# Mutating a minibinder against an archaeal SWIM-type protein

The target is a SWIM-type domain-containing protein from a Nitrososphaeria archaeon.

Target sequence: MRMEERLRIKLIVDRNAVKRHIFLPSNIEVWTVVGDECDYLVNEKPLFCTCKDFYYLCLIKKRKRMCYHLKALSLAKRKGKYTTYYFNDEELNLFIKLIFSNLK

Starting minibinder: QETPEERERFLRFMAEFEDRLIAETIRRLERARSRRGLSASSRAQLSRLIRVFRAYREAMREAGLADLYAN

Predicted structure:
Amino acid sequence: MRMEERLRIKLIVDRNAVKRHIFLPSNIEVWTVVGDECDYLVNEKPLFCTCKDFYYLCLIKKRKRMCYHLKALSLAKRKGKYTTYYFNDEELNLFIKLIFSNLK
Amino acid sequence: QETPEERERFLRFMAEFEDRLIAETIRRLERARSRRGLSASSRAQLSRLIRVFRAYREAMREAGLADLYAN
């Protein structure tokens, strides 16, 4: 892993850019990483990220297993360095649309 | 540096690939949830995950990306 990528991962975690979203009462859990231009939906099992690196480099070209957003998610969960937000279940579809539409 | 035509072909391919990937991921999770002997807790977790992926696929379809590039 390159030094620049390692620094970027550390900065994402240290600035608390990894977010956990809990939808009640079902306890649906959605994780995001706040990026420079948008928020990315991220998941560990199965591996998934909405960033272009994940689709192009990980899934299509198979040049690496994880994008740096997924690496940041993993590190943040191990360190317990993330913020948790709570929503009603009725808000799930709108929340996902907002991530996709890059409203942040 | 890519041409506009090359970028359009790439975006079309990515949208089609993403839709198929998400659909297949949902099917795999549904099959896993249907297996006998699964605990109620495991079934609930799979159901929650399926709801997230379905919401994402629906958001993508409403934006027109999947429909635009599925043709």

All structures and changes in binding described here are computed predictions, unconfirmed by measurement.

## p.Glu18Asp

What does p.Glu18Asp do in the binder's first helix? It is predicted to weaken binding. The original glutamate hydrogen-bonds to the target's Tyr55 and rests against it. Aspartate keeps the charge but is one carbon shorter, so it may fall short of the tyrosine. The mutant has no reliable pose to check this against, and the starting design remains the incumbent.

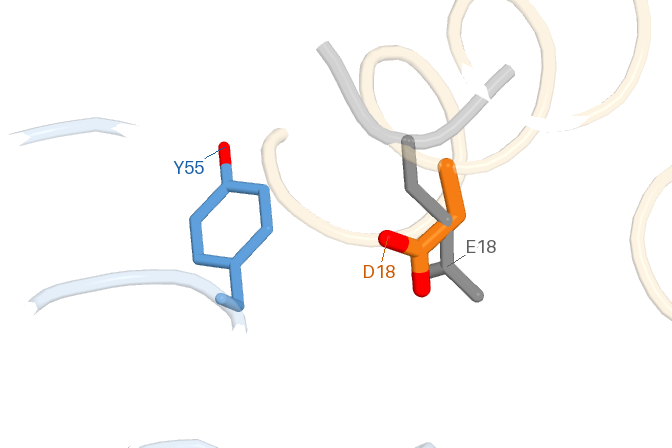
Binder p.Glu18Asp beside target Tyr55, with the old side chain gray, the new one orange and target residues blue. In every panel, a dashed line is a polar contact in that particular model; the text counts only contacts that most of the models share.

## p.Phe10Asn + p.Phe17Glu + p.Arg51Lys

How does p.Phe10Asn + p.Phe17Glu + p.Arg51Lys fare? It scores below the incumbent and cannot be placed with confidence. Binder Phe10 has no steady contact to lose, but Phe17 lies against target Tyr55, Leu59 and Ile60, and Arg51, in the second helix, meets target Ile28. A carboxylate on the greasy patch under Phe17 is a plausible culprit, though that mutation is not isolated.

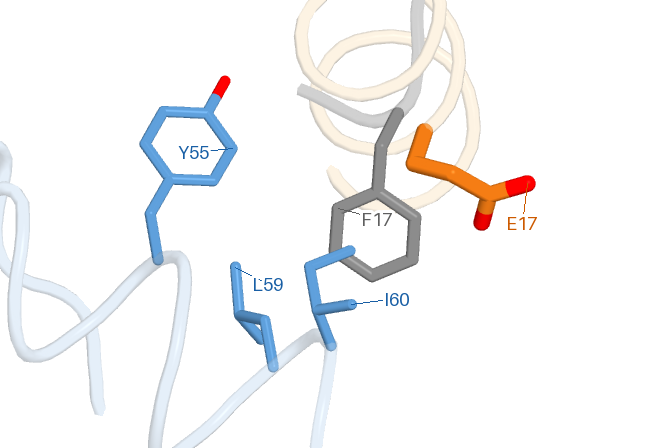
Binder p.Phe17Glu with target Tyr55, Leu59 and Ile60.

## p.Phe10Leu + p.Arg51Met + p.Ala59Ile

What comes of p.Phe10Leu + p.Arg51Met + p.Ala59Ile? Binding is predicted to weaken. In the incumbent, binder Arg51 touches target Ile28 and Ala59 sits against target Lys97. Methionine removes a charge, and branched isoleucine might crowd the space alanine fills, but the mutant's docking is too uncertain to say which matters.

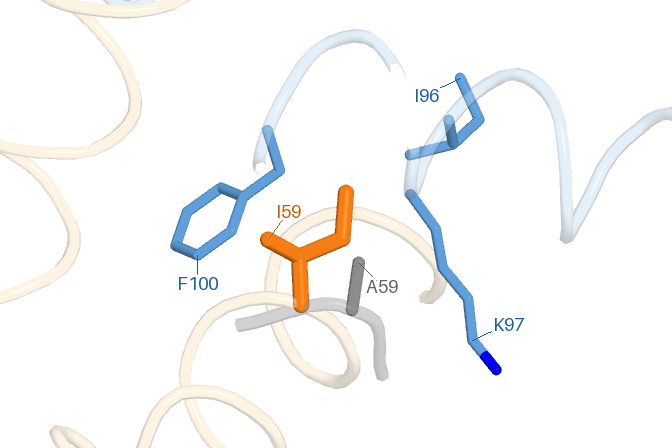
Binder p.Ala59Ile laid onto the earlier pose, with target Ile96, Lys97 and Phe100.

## p.Phe17Arg

And p.Phe17Arg by itself? This mutant scores below the incumbent, with no dependable pose. It trades the binder ring covering target Tyr55, Leu59 and Ile60 for a flexible, positively charged chain. As the only mutation, it suggests that this patch prefers a nonpolar partner.

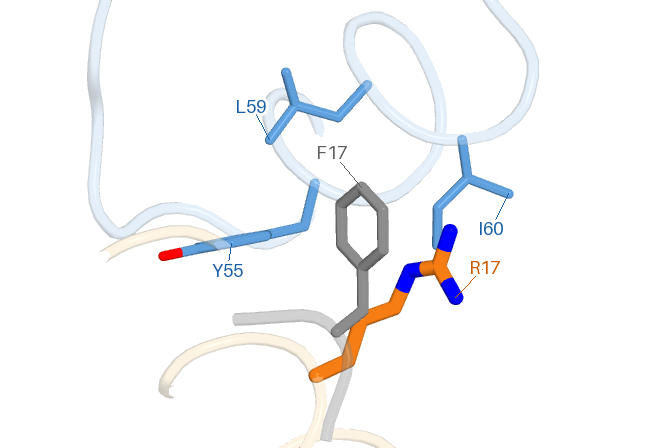
Binder p.Phe17Arg with target Tyr55, Leu59 and Ile60.

## p.Phe13Ser + p.Leu49Phe + p.Ala59Val

Where does p.Phe13Ser + p.Leu49Phe + p.Ala59Val land? It is predicted to weaken binding. Serine removes the binder ring that leans on target Ile60. The other mutations add bulk where binder Leu49 grazes target Asn43, Lys45 and Pro46, and where Ala59 meets target Lys97. Either lost packing or crowding could be responsible, and no trustworthy structure emerges to decide.

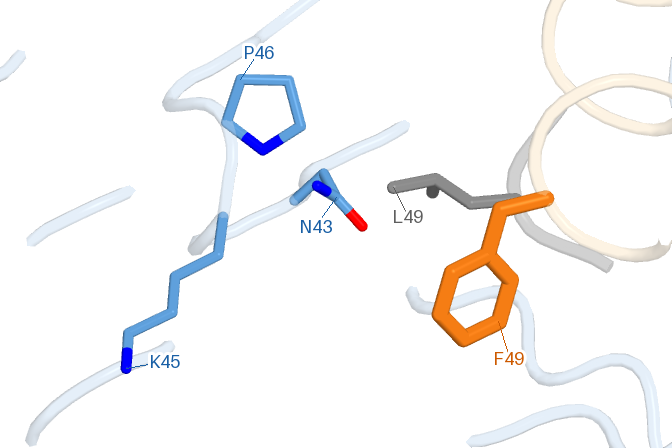
Binder p.Leu49Phe laid onto the earlier pose, with target Asn43, Lys45 and Pro46.

## p.Glu18Asp + p.Arg48His

What happens with p.Glu18Asp + p.Arg48His? The pair scores below the incumbent, and its placement is unresolved. Histidine is shorter than binder Arg48, which lies along target Asn27 and Ile28. Since p.Glu18Asp alone already lowers predicted binding, perhaps by losing target Tyr55, we learn little about the histidine.

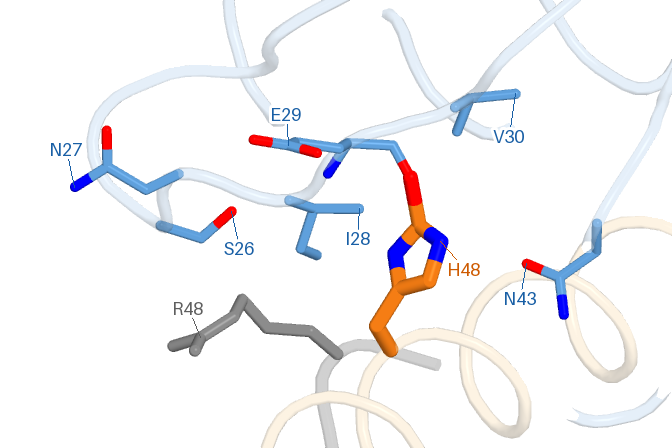
Binder p.Arg48His with target Ser26, Asn27, Ile28, Glu29, Val30 and Asn43.

## p.Asp19Glu

Does p.Asp19Glu make a difference? It is predicted to strengthen binding greatly, and the mutant becomes the incumbent. Neither side chain at this first-helix position steadily touches the target. Elsewhere, binder Thr25, Arg51 and Phe53 gain contacts with target Pro46, Leu92 and Asn43 respectively, while binder Tyr56 leaves target Thr50. Glutamate generally suits helices better than aspartate, so the effect may be indirect, through a steadier helix.

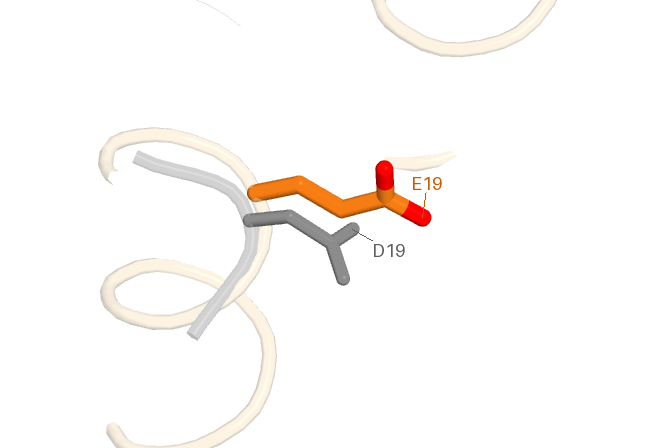
Binder p.Asp19Glu, with no target residue close enough to draw.

## p.Phe17Leu + p.Phe53Gln

How does p.Phe17Leu + p.Phe53Gln compare? It scores far below the new incumbent and has no convincing bound arrangement. Each main helix gives up a ring: binder Phe17 on target Tyr55, Leu59 and Ile60, and binder Phe53 on target Asn43, Pro46 and Phe48. Leucine is smaller and glutamine is polar, so both may cover these largely nonpolar surfaces less well.

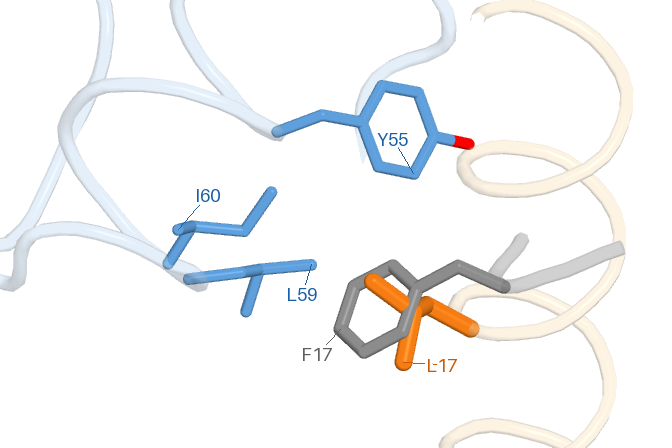
Binder p.Phe17Leu laid onto the earlier pose, with target Tyr55, Leu59 and Ile60.

## p.Met14Gly + p.Tyr56Ile

What is the effect of p.Met14Gly + p.Tyr56Ile? Binding is predicted to strengthen, so both mutations carry forward. Binder Met14 packs against target Tyr55, whereas Gly14 hydrogen-bonds to it through the backbone, perhaps because the tyrosine can come closer. Binder Ile56 gives up the old hydrogen bond to target Asn43 but keeps the hydrophobic contacts with target Leu41, Phe48, Ile96 and Phe100.

Binder Arg7 also escapes the like charge of target Lys52, although binder Phe17 and Arg51 lose target Tyr55 and Leu92 respectively. Neither mutation can be credited alone.

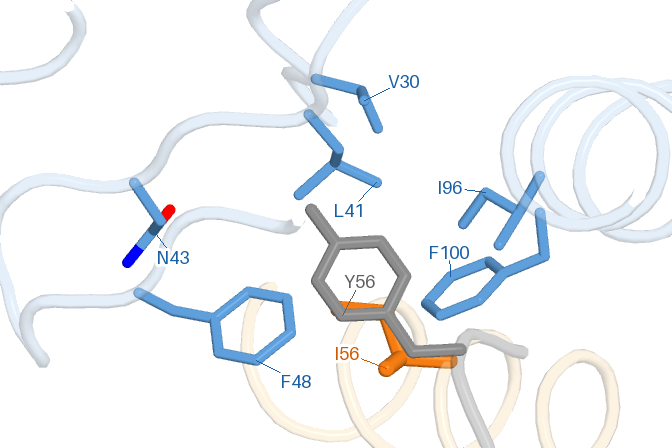
Binder p.Tyr56Ile with target Val30, Leu41, Asn43, Phe48, Ile96 and Phe100.

## p.Phe10His + p.Ile22Leu + p.Glu62Met

What follows from p.Phe10His + p.Ile22Leu + p.Glu62Met? The mutant scores below the incumbent. Binder His10 touches target Tyr56 just as phenylalanine does, but Leu22 misses the contact isoleucine makes with target Phe48. Binder Met62 stays against target Lys97 yet cannot form glutamate's salt bridge, and binder Arg51 loses a hydrogen bond to target Ser26. These losses may add up.

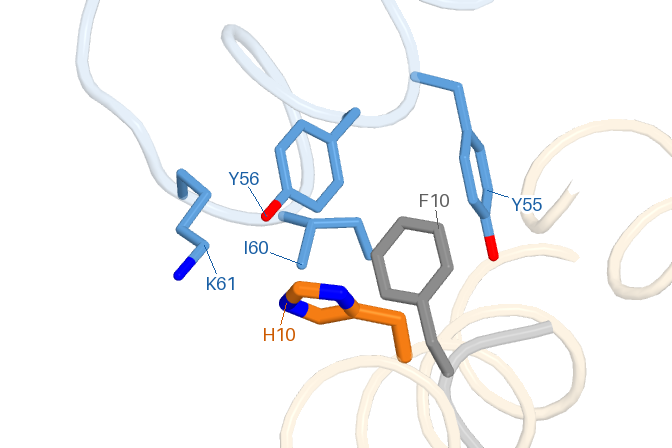
Binder p.Phe10His with target Tyr55, Tyr56, Ile60 and Lys61.

## p.Glu18Ala + p.Arg48Phe

What does p.Glu18Ala + p.Arg48Phe bring? It is predicted to weaken binding sharply. The binder shifts, and neither new residue holds a steady contact in place of Glu18 on target Tyr55 or Arg48 on target Asn27 and Ile28. Binder Leu21, Ile22 and Arg51 also let go of target Leu59, Phe48 and Ser26 respectively. Alanine may be too small to anchor the first helix.

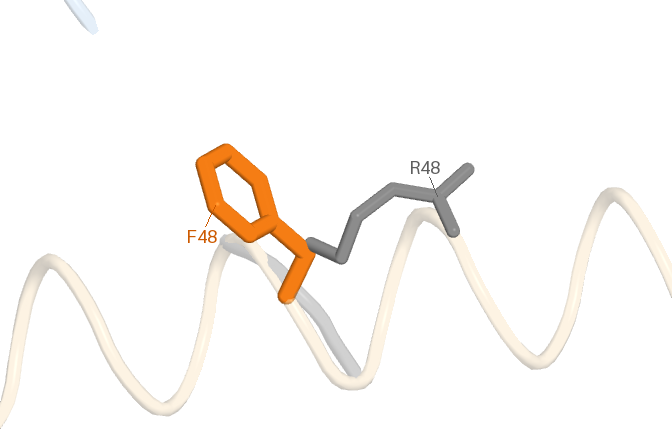
Binder p.Arg48Phe, with the old binder laid onto the new pose and no target residue near enough to draw.

## p.Leu21Phe + p.Arg48Phe

How about p.Leu21Phe + p.Arg48Phe? It scores far below the incumbent. Rigid rings replace binder Leu21, which meets target Leu59, and binder Arg48, beside target Asn27 and Ile28. The larger residue at binder position 21 might not fit, but the pose is too doubtful to show a cause.

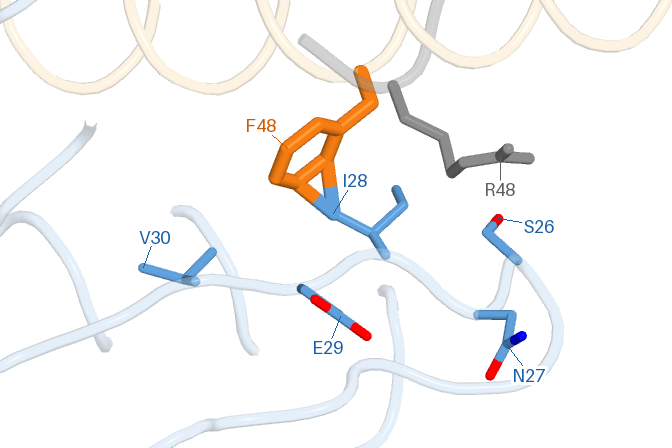
Binder p.Arg48Phe with target Ser26, Asn27, Ile28, Glu29 and Val30.

## p.Gly14Arg + p.Leu49Phe

How does p.Gly14Arg + p.Leu49Phe turn out? Predicted binding weakens considerably. Binder Arg14 loses glycine's backbone hydrogen bond to target Tyr55 and finds no steady partner, while Phe49 only brushes target Lys45. Binder Ile56 comes off target Ile96, Arg51 leaves target Ser26, and Arg7 again approaches the like charge of target Lys52. New contacts from binder Phe10 to target Lys52 and binder Arg48 to the target's Ser26 backbone apparently cannot compensate.

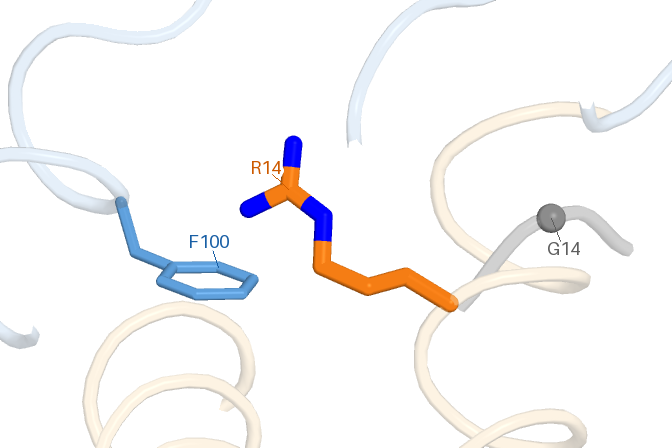
Binder p.Gly14Arg with target Phe100, the old binder laid onto the new pose.

## p.Phe17Arg + p.Arg48Phe + p.Glu58Asn

Where does p.Phe17Arg + p.Arg48Phe + p.Glu58Asn stand? It scores far below the incumbent. In a shifted pose, binder Arg17 trades packing on target Ile60 for a probably repulsive position near target Lys62, and Asn58 loses a faint contact with target Asn93. Binder Ile22 leaves target Phe48, and binder Arg51 swaps target Ser26 and Ile28 for Asn93.

The binder's new Phe48 does settle among target Ile28, Val30, Leu92 and Ile96, a good chemical match. One well-placed ring evidently does not guarantee a better design.

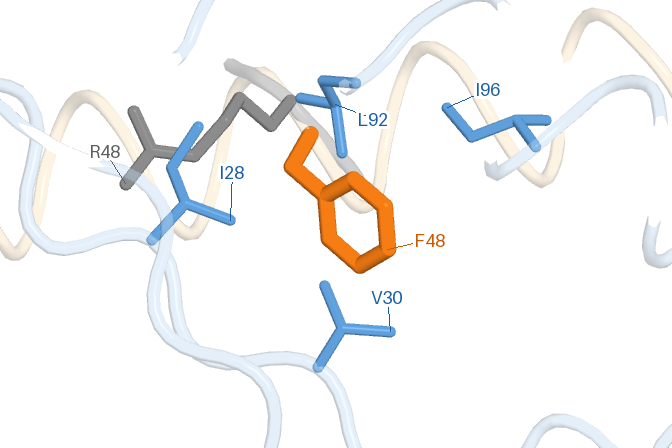
Binder p.Arg48Phe with target Ile28, Val30, Leu92 and Ile96, the old binder laid onto the new pose.

## p.Glu18Phe + p.Thr25Glu + p.Arg48Phe

What does p.Glu18Phe + p.Thr25Glu + p.Arg48Phe do? It is predicted to strengthen binding greatly, and all three mutations enter the incumbent. Where binder Glu18 touches only target Tyr55, Phe18 nestles among target Phe48, Phe54, Tyr55 and Leu59. Binder Glu25 keeps threonine's contact with target Pro46. The binder's Phe48 drops target Asn27, retains Ile28 and adds Phe23, Ser26, Asp89 and Leu92.

Binder Leu21 moves from target Leu59 to Pro46 and Phe48, binder Arg7 replaces Phe10 against target Tyr56, and the Gly14 hydrogen bond disappears. Burying a ring from each helix probably explains the gain, but no mutation is isolated, and p.Arg48Phe has fared poorly in other company.

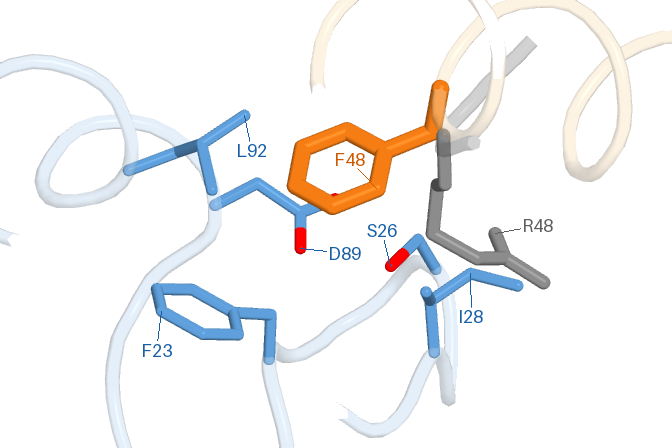
Binder p.Arg48Phe with target Phe23, Ser26, Ile28, Asp89 and Leu92, the old binder laid onto the new pose.

## p.Phe18Tyr + p.Ala55Arg

What results from p.Phe18Tyr + p.Ala55Arg? The mutant scores far below the incumbent, without a credible pose. Tyrosine adds a hydroxyl to the binder ring lodged among target Phe48, Phe54, Tyr55 and Leu59. Arginine puts bulk and charge where binder Ala55 meets target Ile96. Either could upset a close nonpolar fit.

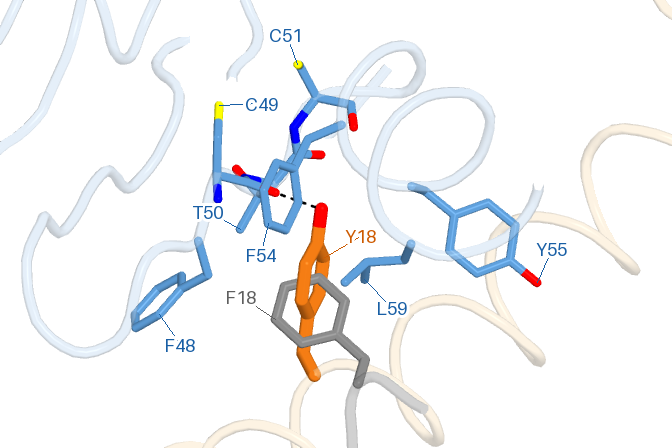
Binder p.Phe18Tyr with target Phe48, Cys49, Thr50, Cys51, Phe54, Tyr55 and Leu59.

## p.Arg7Gln + p.Gly14Ser + p.Met60Lys

How does p.Arg7Gln + p.Gly14Ser + p.Met60Lys perform? It is predicted to weaken binding markedly, and the binder shifts. Its Gln7 loses arginine's hydrogen bond and packing with target Tyr56, Ser14 presses on target Ile60, and Lys60 lies on target Tyr55 instead of Phe100. Backbone hydrogen bonds from binder Leu11 and Ala15 to target Tyr55 vanish, as does the salt bridge from binder Glu2 to target Lys61. Added bulk at binder position 14 or charge at 60 may be displacing the helices.

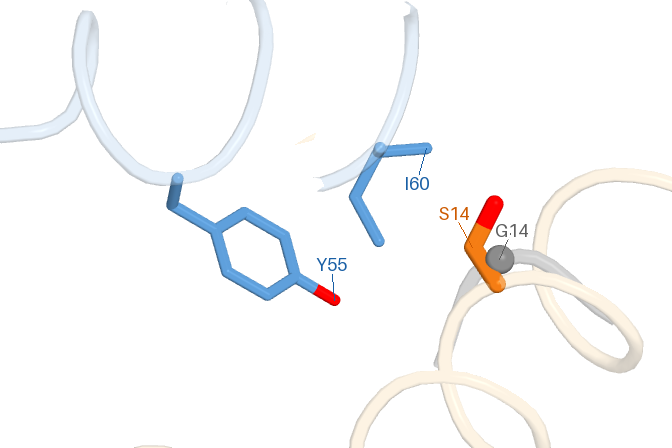
Binder p.Gly14Ser with target Tyr55 and Ile60, the old binder laid onto the new pose.

## What this target wants

The best design carries p.Met14Gly + p.Glu18Phe + p.Asp19Glu + p.Thr25Glu + p.Arg48Phe + p.Tyr56Ile. It scores far above the start and has a confidently predicted interface.

Final sequence: QETPEERERFLRFGAEFFERLIAEEIRRLERARSRRGLSASSRAQLSFLIRVFRAIREAMREAGLADLYAN

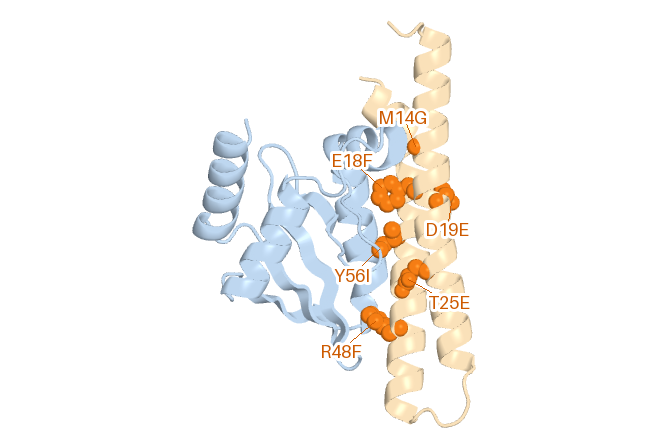
The final complex, with the target pale blue, the binder pale orange and side chains that differ from the start as orange spheres.

The predictions favor hydrophobic coverage from both main helices. On the binder's first, Phe18 fills the site around target Phe48, Phe54, Tyr55 and Leu59, supported by Phe17, Leu21 and Ile22. Glycine at 14 may leave room for target Tyr55 to bond to the helix backbone, and Glu19 is preferred to aspartate despite making no steady contact.

On the binder's second helix, the models favor Phe48 beside target Phe23, Ile28 and Leu92, at least when accompanied by Phe18 and Glu25. Binder Phe53 covers target Pro46 and Phe48, while small Ala55 and Ala59 and nonpolar Ile56 and Met60 cover the patch around target Ile96 and Phe100. Binder Glu2 and Arg7 add polar links to target Lys61 and Tyr56.

The predictions disfavor charge at binder position 17 and aspartate at 18. More tentatively, since these mutations come in combinations, they argue against enlarging Gly14, Ala55 or Ala59, or adding polarity at binder positions 53 and 60.